# Fitting a minibinder to a Bacteroidota sensor of ECF-type sigma factor

How does a small helical protein cover a greasy surface that is studded with acids? Nonpolar side chains favor burial, but a carboxylate gives up its water reluctantly unless it is offered a partner. That was the problem at this site on a sensor of ECF-type sigma factor from Bacteroidota. Every structure and binding effect here, however plausible, was computed rather than measured.

The target was: MRKLILLVGMVMFATATFAQSDTDYLEYSRSVLKAEKKAMVSEALMLNDSLGKIFWPLYNEFNEKLYAIESKNYEVILDYAANYEKMTDEKAEELWKAYHAAELERLKLMGTYFNKFKKALSAGTAVKYMQIENKIDVMIDASVALEIPLVEVKK

The starting minibinder was: LLEEHLERLAAFFAQFVRDTAGKSGDEVRRLAARYLGQIIRATVDLVRNVFLAATGRPPRPPR

Co-folded model of the target and the binder:
């Protein structure tokens, strides 16, 4: 009993020491993921310098727009958490519709940028990048989804 | 690797439940943002390890 309380306290202290200055911890964590994703894409895609000069500006443009869409999904998750104990049918529907709309927006963005990558480089390179992006995004999405409990509407 | 990650996620959930007990919606929203950040950070470690293994491995033709 007392050993468990001590362990929980140590974890909370370690978590607090990782909180940085005025930066929101979620946004900090997202910026870390953004940098790590860019590094993994660079390593896996292995473009030469001339192709890289074409790819990276387009990648940065795409990822800024993708980040903005993903922000909408994180807002849905935060609102779900905030309303979970007092969940209504109306709120549950609202949140699902917002999530669904953001996912449609994301798929449309990916289609638009597939065509841009294809035109600027090649279809093969565009497909390879989209496969790399999907491999990374699926693991993040799965880990987040595992932590979201099924909805329970309250009376 | 994966087992370790799942244990980490389970610990985050348990802590989130304890931290949010009896708290207002605004407080829960703030704590959920921190919790999501923890999930993302832990998953970056997994993705790097799994991704490098999946893409860094050469094809395995028979010799």
């Amino acid at each position: 009993m007392r050993k468990l309380i001590l362990l929980v306290g140590m974890v909370m202290f370690a978590t607090a020491t990782f909180a940085q200055s005025d930066t929101d911890y979620l946004e900090y964590s997202r910026s870390v993921l953004k940098a790590e994703k860019k590094a993994m894409v660079s390593e896996a895609l292995m473009l030469n310098d001339s192709l890289g000069k074409i790819f990276w500006p387009l990648y940065n443009e795409f990822n800024e727009k993708l980040y903005a869409i993903e922000s909408k999904n994180y807002e849905v998750i935060l609102d779900y958490a905030a309303n979970y104990e007092k969940m209504t049918d109306e709120k549950a529907e609202e949140l699902w519709k917002a999530y669904h709309a953001a996912e449609l927006e994301r798929l449309k963005l990916m289609g638009t940028y597939f065509n841009k990558f294809k035109k600027a480089l090649s279809a093969g390179t565009a497909v390879k990048y989209m496969q790399i992006e999907n491999k990374i995004d699926v693991m993040i999405d799965a880990s987040v989804a595992l932590e979201i409990p099924l909805v329970e509407v309250k009376k | 690797l994966l087992e370790e990650h799942l244990e980490r996620l389970a610990a985050f959930f348990a802590q989130f439940v304890r931290d949010t007990a009896g708290k207002s919606g605004d407080e829960v929203r703030r704590l959920a943002a921190r919790y999501l950040g923890q999930i993302i950070r832990a998953t970056v470690d997994l993705v790097r390890n799994v991704f490098l293994a999946a893409t860094g491995r050469p094809p395995r033709p028979p010799r």

The binder's second helix made most of the contacts, lying across target residues L26, L33, M40, Y74 and I140. Its first helix reached target S143 and E147. All edits were made in the binder, and each mutant was built from, and compared with, the best design so far.

## 1. G25->Q

Binder G25 sat in a loop and only grazed target A82. The predicted verdict on G25->Q was an equivalent binder, so the starting design stayed.

The glutamine rested against target A82 and hydrogen-bonded to its backbone and to N83, while binder L9 lost contact with target E147. The new bonds probably did little more than replace bonds to water.

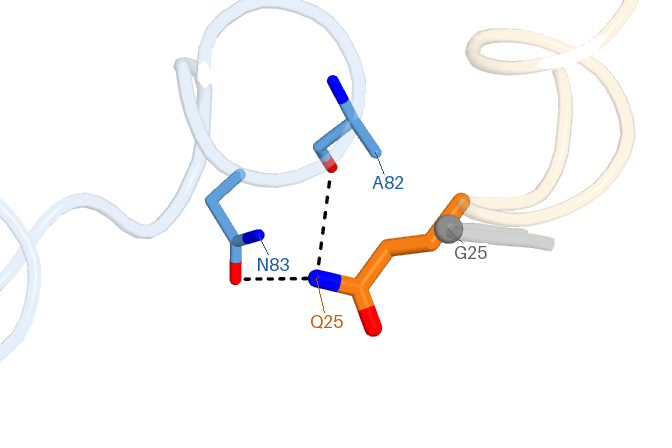
G25->Q is shown with the old residue in gray, the new in orange, and target A82 and N83 in blue. In every panel, a dashed line is a polar contact in that particular model; the discussion ignores those that don't recur across predictions.

## 2. T43->A and V44->T

In the second helix, T43 touched target I140 and hydrogen-bonded to S143, while V44 lay against target L33 and E36. Together, T43->A and V44->T were a predicted improvement on the best design so far, and both were carried forward.

A43 kept only target I140, T44 kept both of valine's partners, and binder L36 lost target I77 and L78. Perhaps alanine fitted more easily, or threonine better suited its acidic neighbor, but neither edit was tried alone.

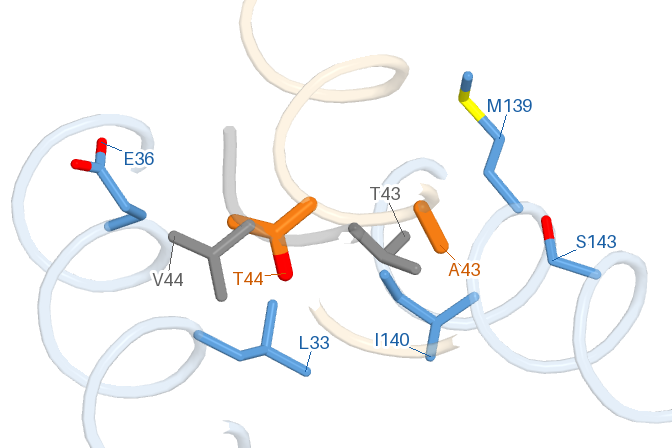
T43->A and V44->T appear with target L33, E36, M139, I140 and S143.

## 3. L46->Q and V50->M

Farther along that helix, L46 and V50 both leaned on target M139. In the prediction, L46->Q with V50->M rendered the binder less potent at binding, and the pair was dropped.

M50 still reached target M139, and binder F13 gained target P149, but Q46 had no lasting partner. Thinner nonpolar cover over the target's methionine was one possible cause, although either edit could have been responsible.

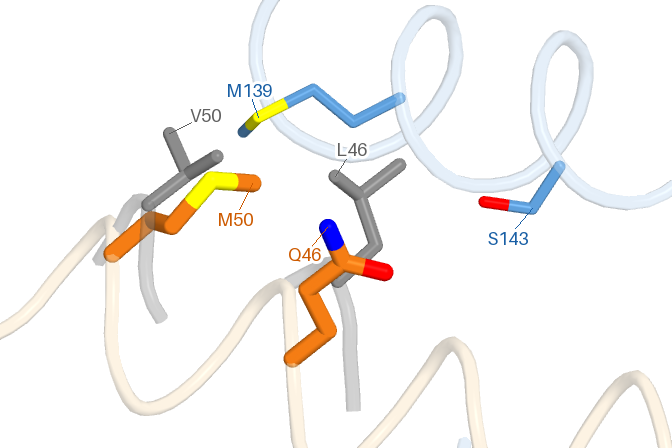
L46->Q and V50->M appear near target M139 and S143, with the old binder laid onto the new pose.

## 4. L6->M and R29->A

L6, in the first helix, brushed target L146. R29, in the second, formed a salt bridge with target E75 and lay along L78. The mutant carrying L6->M and R29->A lost predicted affinity and was set aside.

M6 settled against target L146 and binder F51 gained target K135, but A29 hardly reached target L78 and A82. Losing the charge pair may have outweighed the added packing, though the edits were not separated.

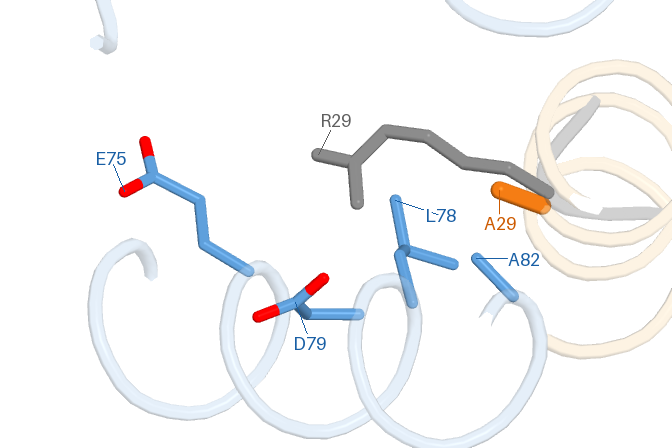
R29->A is drawn with target E75, L78, D79 and A82.

## 5. R34->K and L36->F

On the second helix, R34 formed a salt bridge with target D22, close to the like charge of target R2. Binder L36 nestled among target L26, Y74 and V144. The computed verdict on R34->K with L36->F was a severely impaired binder, and neither edit was kept.

K34 lost the salt bridge. F36 met target I77, V144, E147 and I148, and binder L9 lost target S143. The ring may have been too bulky for the leucine's space, but this pair alone could not establish that.

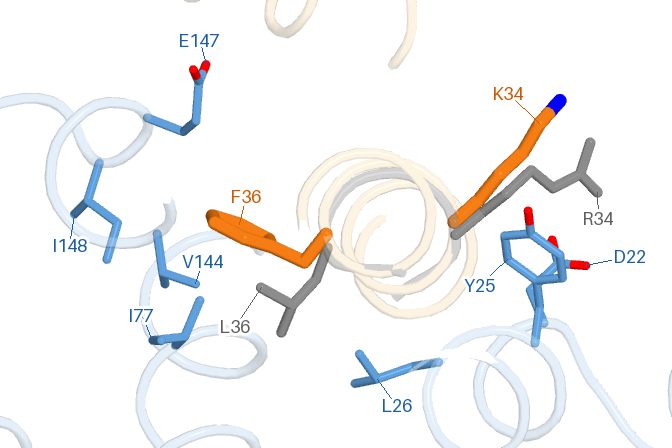
R34->K and L36->F appear among target D22, Y25, L26, I77, V144, E147 and I148.

## 6. F13->R

In the first helix, F13 made only glancing contact with target E147. F13->R was a computed improvement on the best design so far and was carried forward.

The arginine formed a salt bridge with that glutamate. The likely reason for the gain was simple: a phenyl ring offered a carboxylate little, whereas arginine supplied an opposite charge and hydrogen-bond donors.

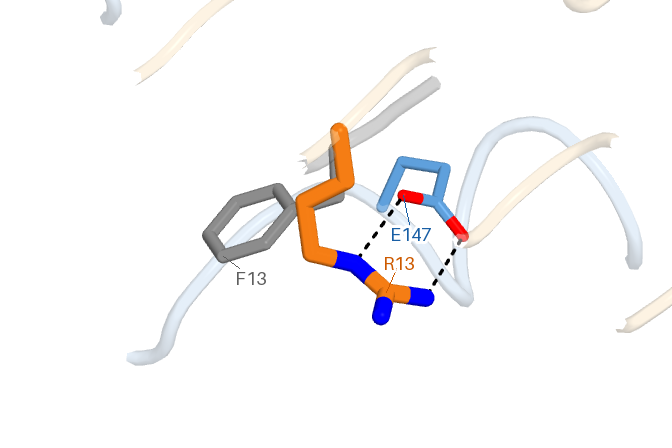
F13->R is shown beside target E147.

## 7. F51->I

Late in the second helix, F51 rested on target M40 and A44. F51->I left the binder neither more nor less potent in predicted binding, so phenylalanine stayed.

The isoleucine kept target M40 and exchanged A44 for K135. A nonpolar side chain apparently served here without being aromatic.

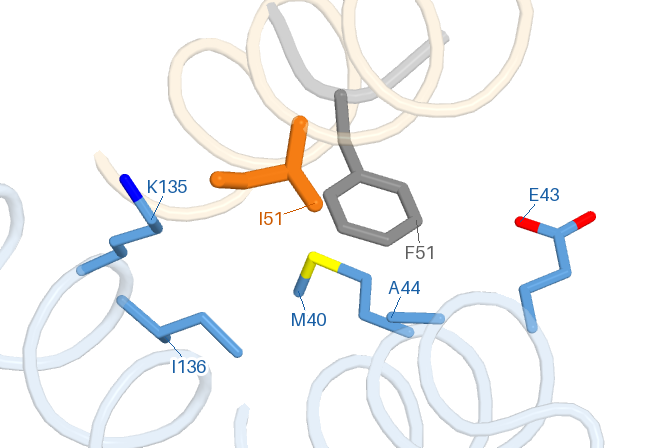
F51->I appears with target M40, E43, A44, K135 and I136.

## 8. G25->L

Back in the loop, G25 still scarcely met target A82. The G25->L mutant kept about the same predicted affinity and was not adopted.

Leucine packed against target A82, while binder V28 lost target A81. Since neither glutamine nor leucine had helped, this edge seemed to offer little reward for extra contact.

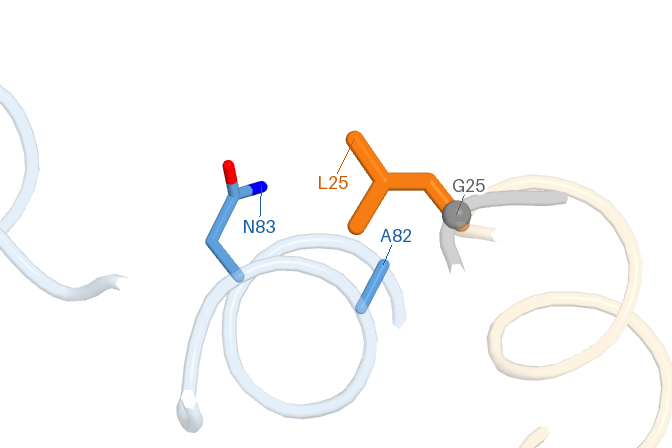
G25->L is drawn beside target A82 and N83.

## 9. R34->V and G37->N

In the second helix, R34 paired with target D22 and touched Y25, while the backbone of G37 hydrogen-bonded to target S29. The predicted verdict on R34->V with G37->N was an impaired binder, and both were discarded.

V34 found no consistent partner, while N37 hydrogen-bonded to target S29. Binder R30 and A33 gained target D22, but binder R41 lost target S29 and V32. The cost could have come from the missing salt bridge, from crowding where glycine had been, or from both.

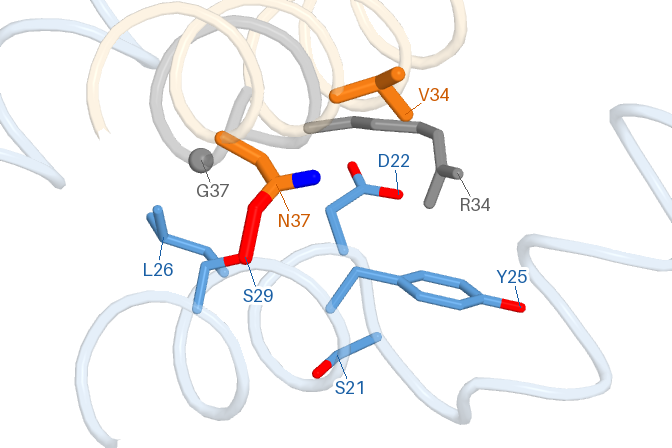
R34->V and G37->N appear with target S21, D22, Y25, L26 and S29.

## 10. T55->Q

T55, near the end of the second helix, had no stable contact with the target. T55->Q was modelled as an improvement on the best design so far and was retained.

The glutamine itself only skimmed target E43. However, binder R48 gained a salt bridge to that glutamate and contact with target M40. Binder F51 traded target A44 for K135, and binder L46 lost target M139. The benefit may therefore have been indirect, arising from how the neighbors settled.

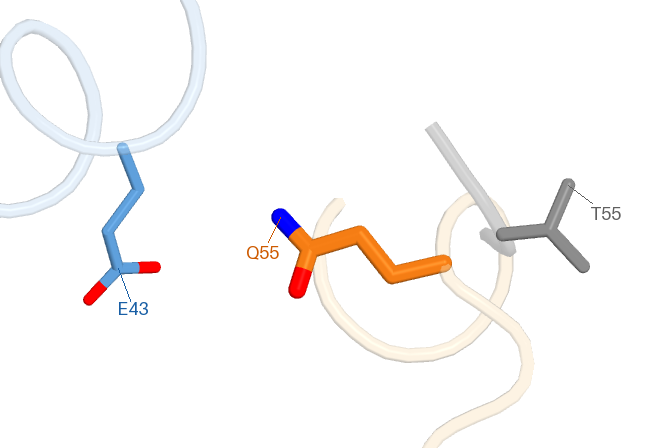
T55->Q is shown near target E43.

## 11. R34->K and R41->I

Of these second-helix arginines, R34 paired with target D22 and touched Y25, and R41 lay across target S29 and V32. R34->K with R41->I made the binder neither more nor less potent in modelled binding, and both arginines stayed.

K34 touched target D22 without a salt bridge, I41 kept both contacts, and binder R63 gained target V32. Position 41 apparently had little need of its charge.

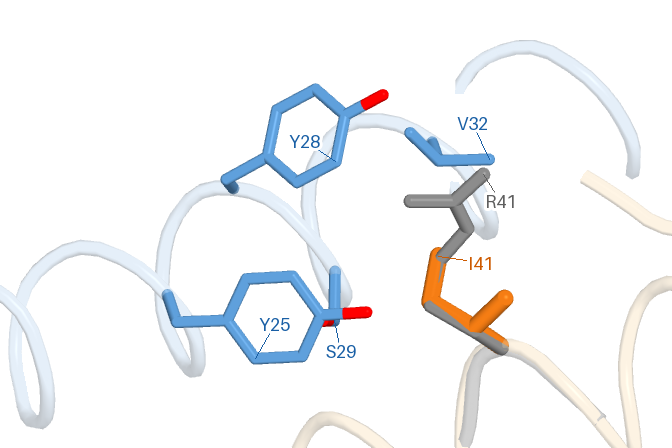
R41->I appears with target Y25, Y28, S29 and V32.

## 12. H5->N and A32->R

H5, in the first helix, hydrogen-bonded to target S143. A32, in the second, sat just within reach of target L78 and A81. The mutant with H5->N and A32->R lost a great deal of predicted affinity and was dropped.

The binder took a different pose, with N5 against target Y25 and R32 forming salt bridges to target E36 and E43. Arginine may not have fitted the alanine's space, though losing the histidine could also have mattered. New salt bridges evidently did not make up for the original fit.

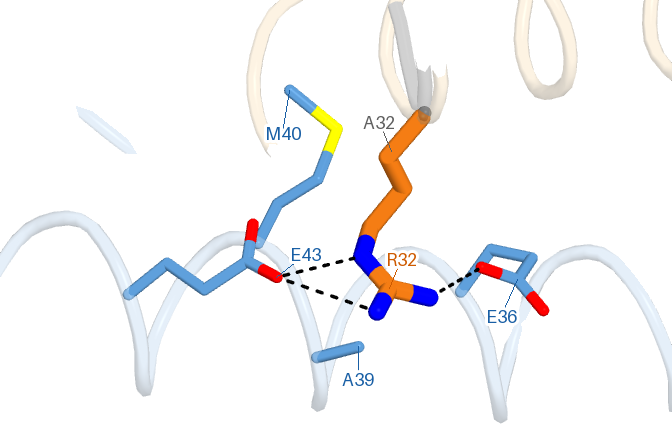
A32->R appears with target E36, A39, M40 and E43, with the old binder laid onto the new pose.

## 13. R30->K

R30, in the second helix, also formed a salt bridge with target D22. The predicted verdict on R30->K was an equivalent binder, so arginine remained.

Lysine made only faint contact with the aspartate. This bridge was probably dispensable, perhaps because binder R34 could engage the same acid.

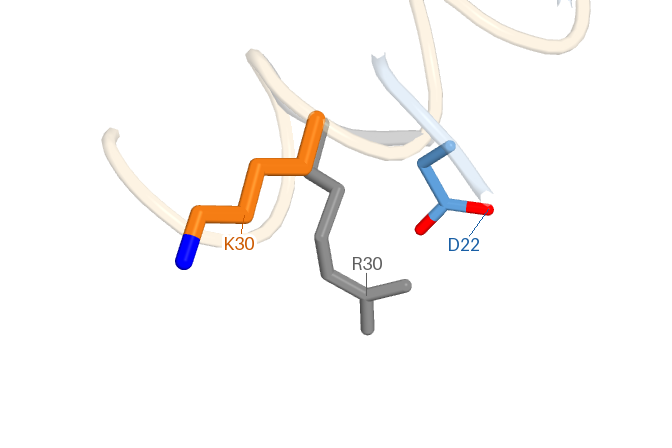
R30->K is drawn beside target D22.

## 14. R34->K and V47->A

Binder R34 again began against target D22 and Y25, while V47, on the same helix, touched target M40, I136, M139 and I140. R34->K with V47->A brought no predicted change from the best design so far and was not kept.

K34 merely touched target D22, and A47 retained target M40 and M139. Binder L46 regained target M139, possibly compensating for the smaller side chain. With R34->K now tolerated in two pairs, L36->F looked the likelier cause of the fifth mutant's large loss.

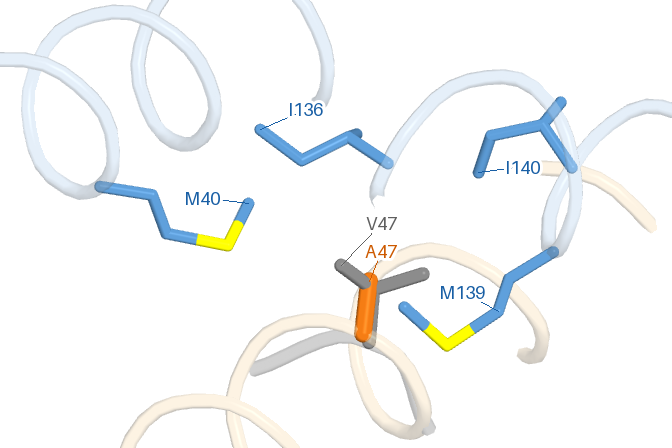
V47->A appears among target M40, I136, M139 and I140.

## 15. I40->L

Midway along the second helix, I40 contacted target S29, L33 and Y74. I40->L rendered the binder about equally potent in predicted binding, and isoleucine stayed.

Leucine held only target Y74, and binder R57 lost its salt bridge to target E43. The shrinking contacts did not explain the unchanged outcome.

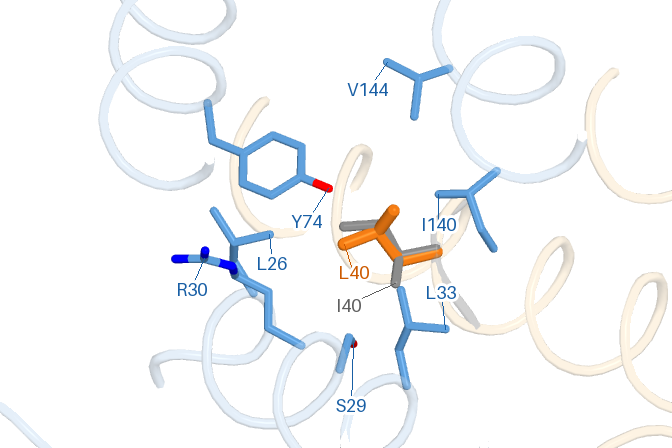
I40->L is shown with target L26, S29, R30, L33, Y74, I140 and V144.

## 16. L31->M

L31, in the second helix, lightly brushed target D22. The L31->M mutant kept its computed affinity, and the best design so far stood.

Methionine made the same marginal contact. Exchanging one nonpolar side chain for another at the fringe presumably mattered little.

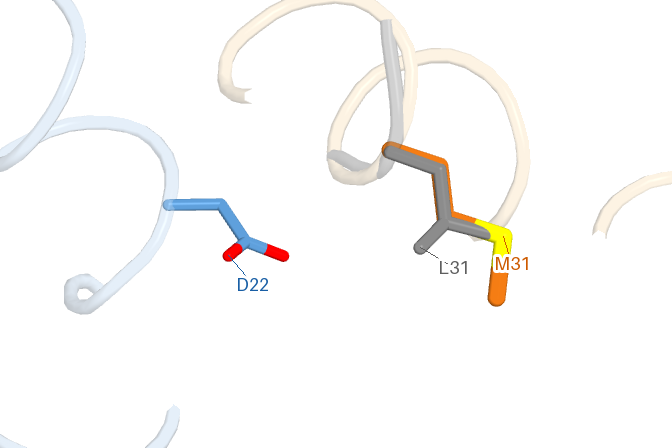
L31->M appears near target D22.

## 17. G37->L

Binder G37, whose backbone hydrogen-bonded to target S29, was now edited alone. The modelled verdict on G37->L was an impaired binder, so glycine stayed.

Leucine touched target Y25 and S29, but the hydrogen bond disappeared. Binder A33 lost target L26, and binder I40 and R41 lost target S29, although I40 gained target I140. Glycine probably let the helices approach closely, which would also fit the earlier loss in the mutant containing G37->N.

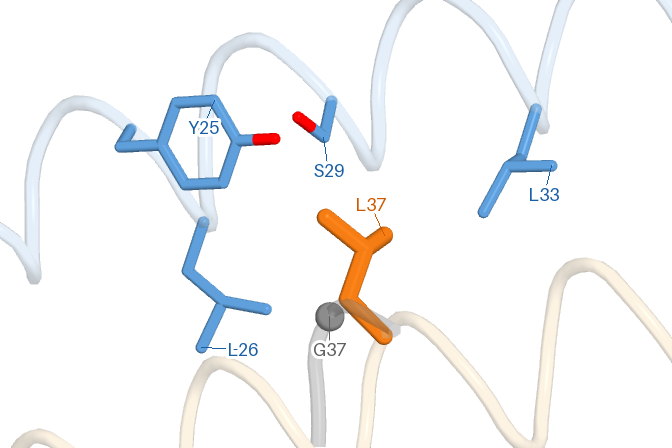
G37->L is drawn with target Y25, L26, S29 and L33.

## 18. R41->S

On the second helix, R41 rested against target S29 and V32. R41->S gave no predicted change from the best design so far and was not adopted.

Serine hardly reached target Y25 and S29. Binder R63 gained target V32, binder R29 gained target D79, and binder L9 lost target E147. As the isoleucine had suggested, position 41 seemed undemanding.

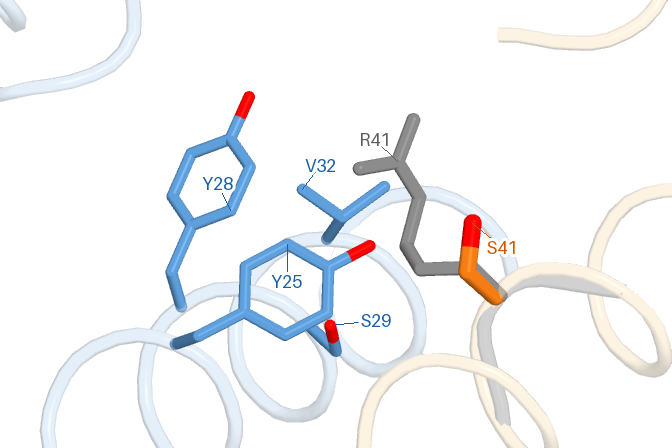
R41->S appears with target Y25, Y28, S29 and V32.

## What the target asked of a binder

The best design overall carried F13->R, T43->A, V44->T and T55->Q. It was predicted to bind far better than the start, through a confidently modelled interface.

Its sequence was: LLEEHLERLAAFRAQFVRDTAGKSGDEVRRLAARYLGQIIRAATDLVRNVFLAAQGRPPRPPR

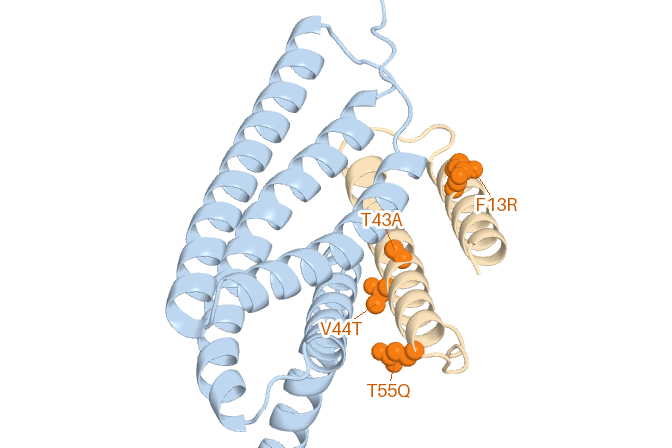
The whole final complex is shown with the target in pale blue, the binder in pale orange, and side chains that differ from the start as orange spheres.

The predictions favored a largely nonpolar stripe along the binder's second helix. Binder L36, I39 and I40 covered target L26, L33, Y74 and V144, while binder V47, V50 and F51 covered target M40, I136 and M139. Within that stripe, they favored glycine at 37 and the combination of alanine at 43 with threonine at 44. Other nonpolar residues were tolerated at 40, 47 and 51.

Around the stripe, they favored positive charges facing the target's acids, most clearly binder R13 against target E147. Binder R29 paired with target E75 and D79, and binder R48 with target E36 and E43, the last pairing appearing with glutamine at 55. Binder positions 25, 30, 31 and 41 were indifferent to the replacements tried.

The predictions argued against bulk at binder position 37. Less certainly, because those edits came in pairs, they argued against a ring at 36, a long charged side chain at 32, a polar one at 46, and removing the arginine at 29. Overall, they favored preserving the close fit of the helices and giving the surrounding acids a partner.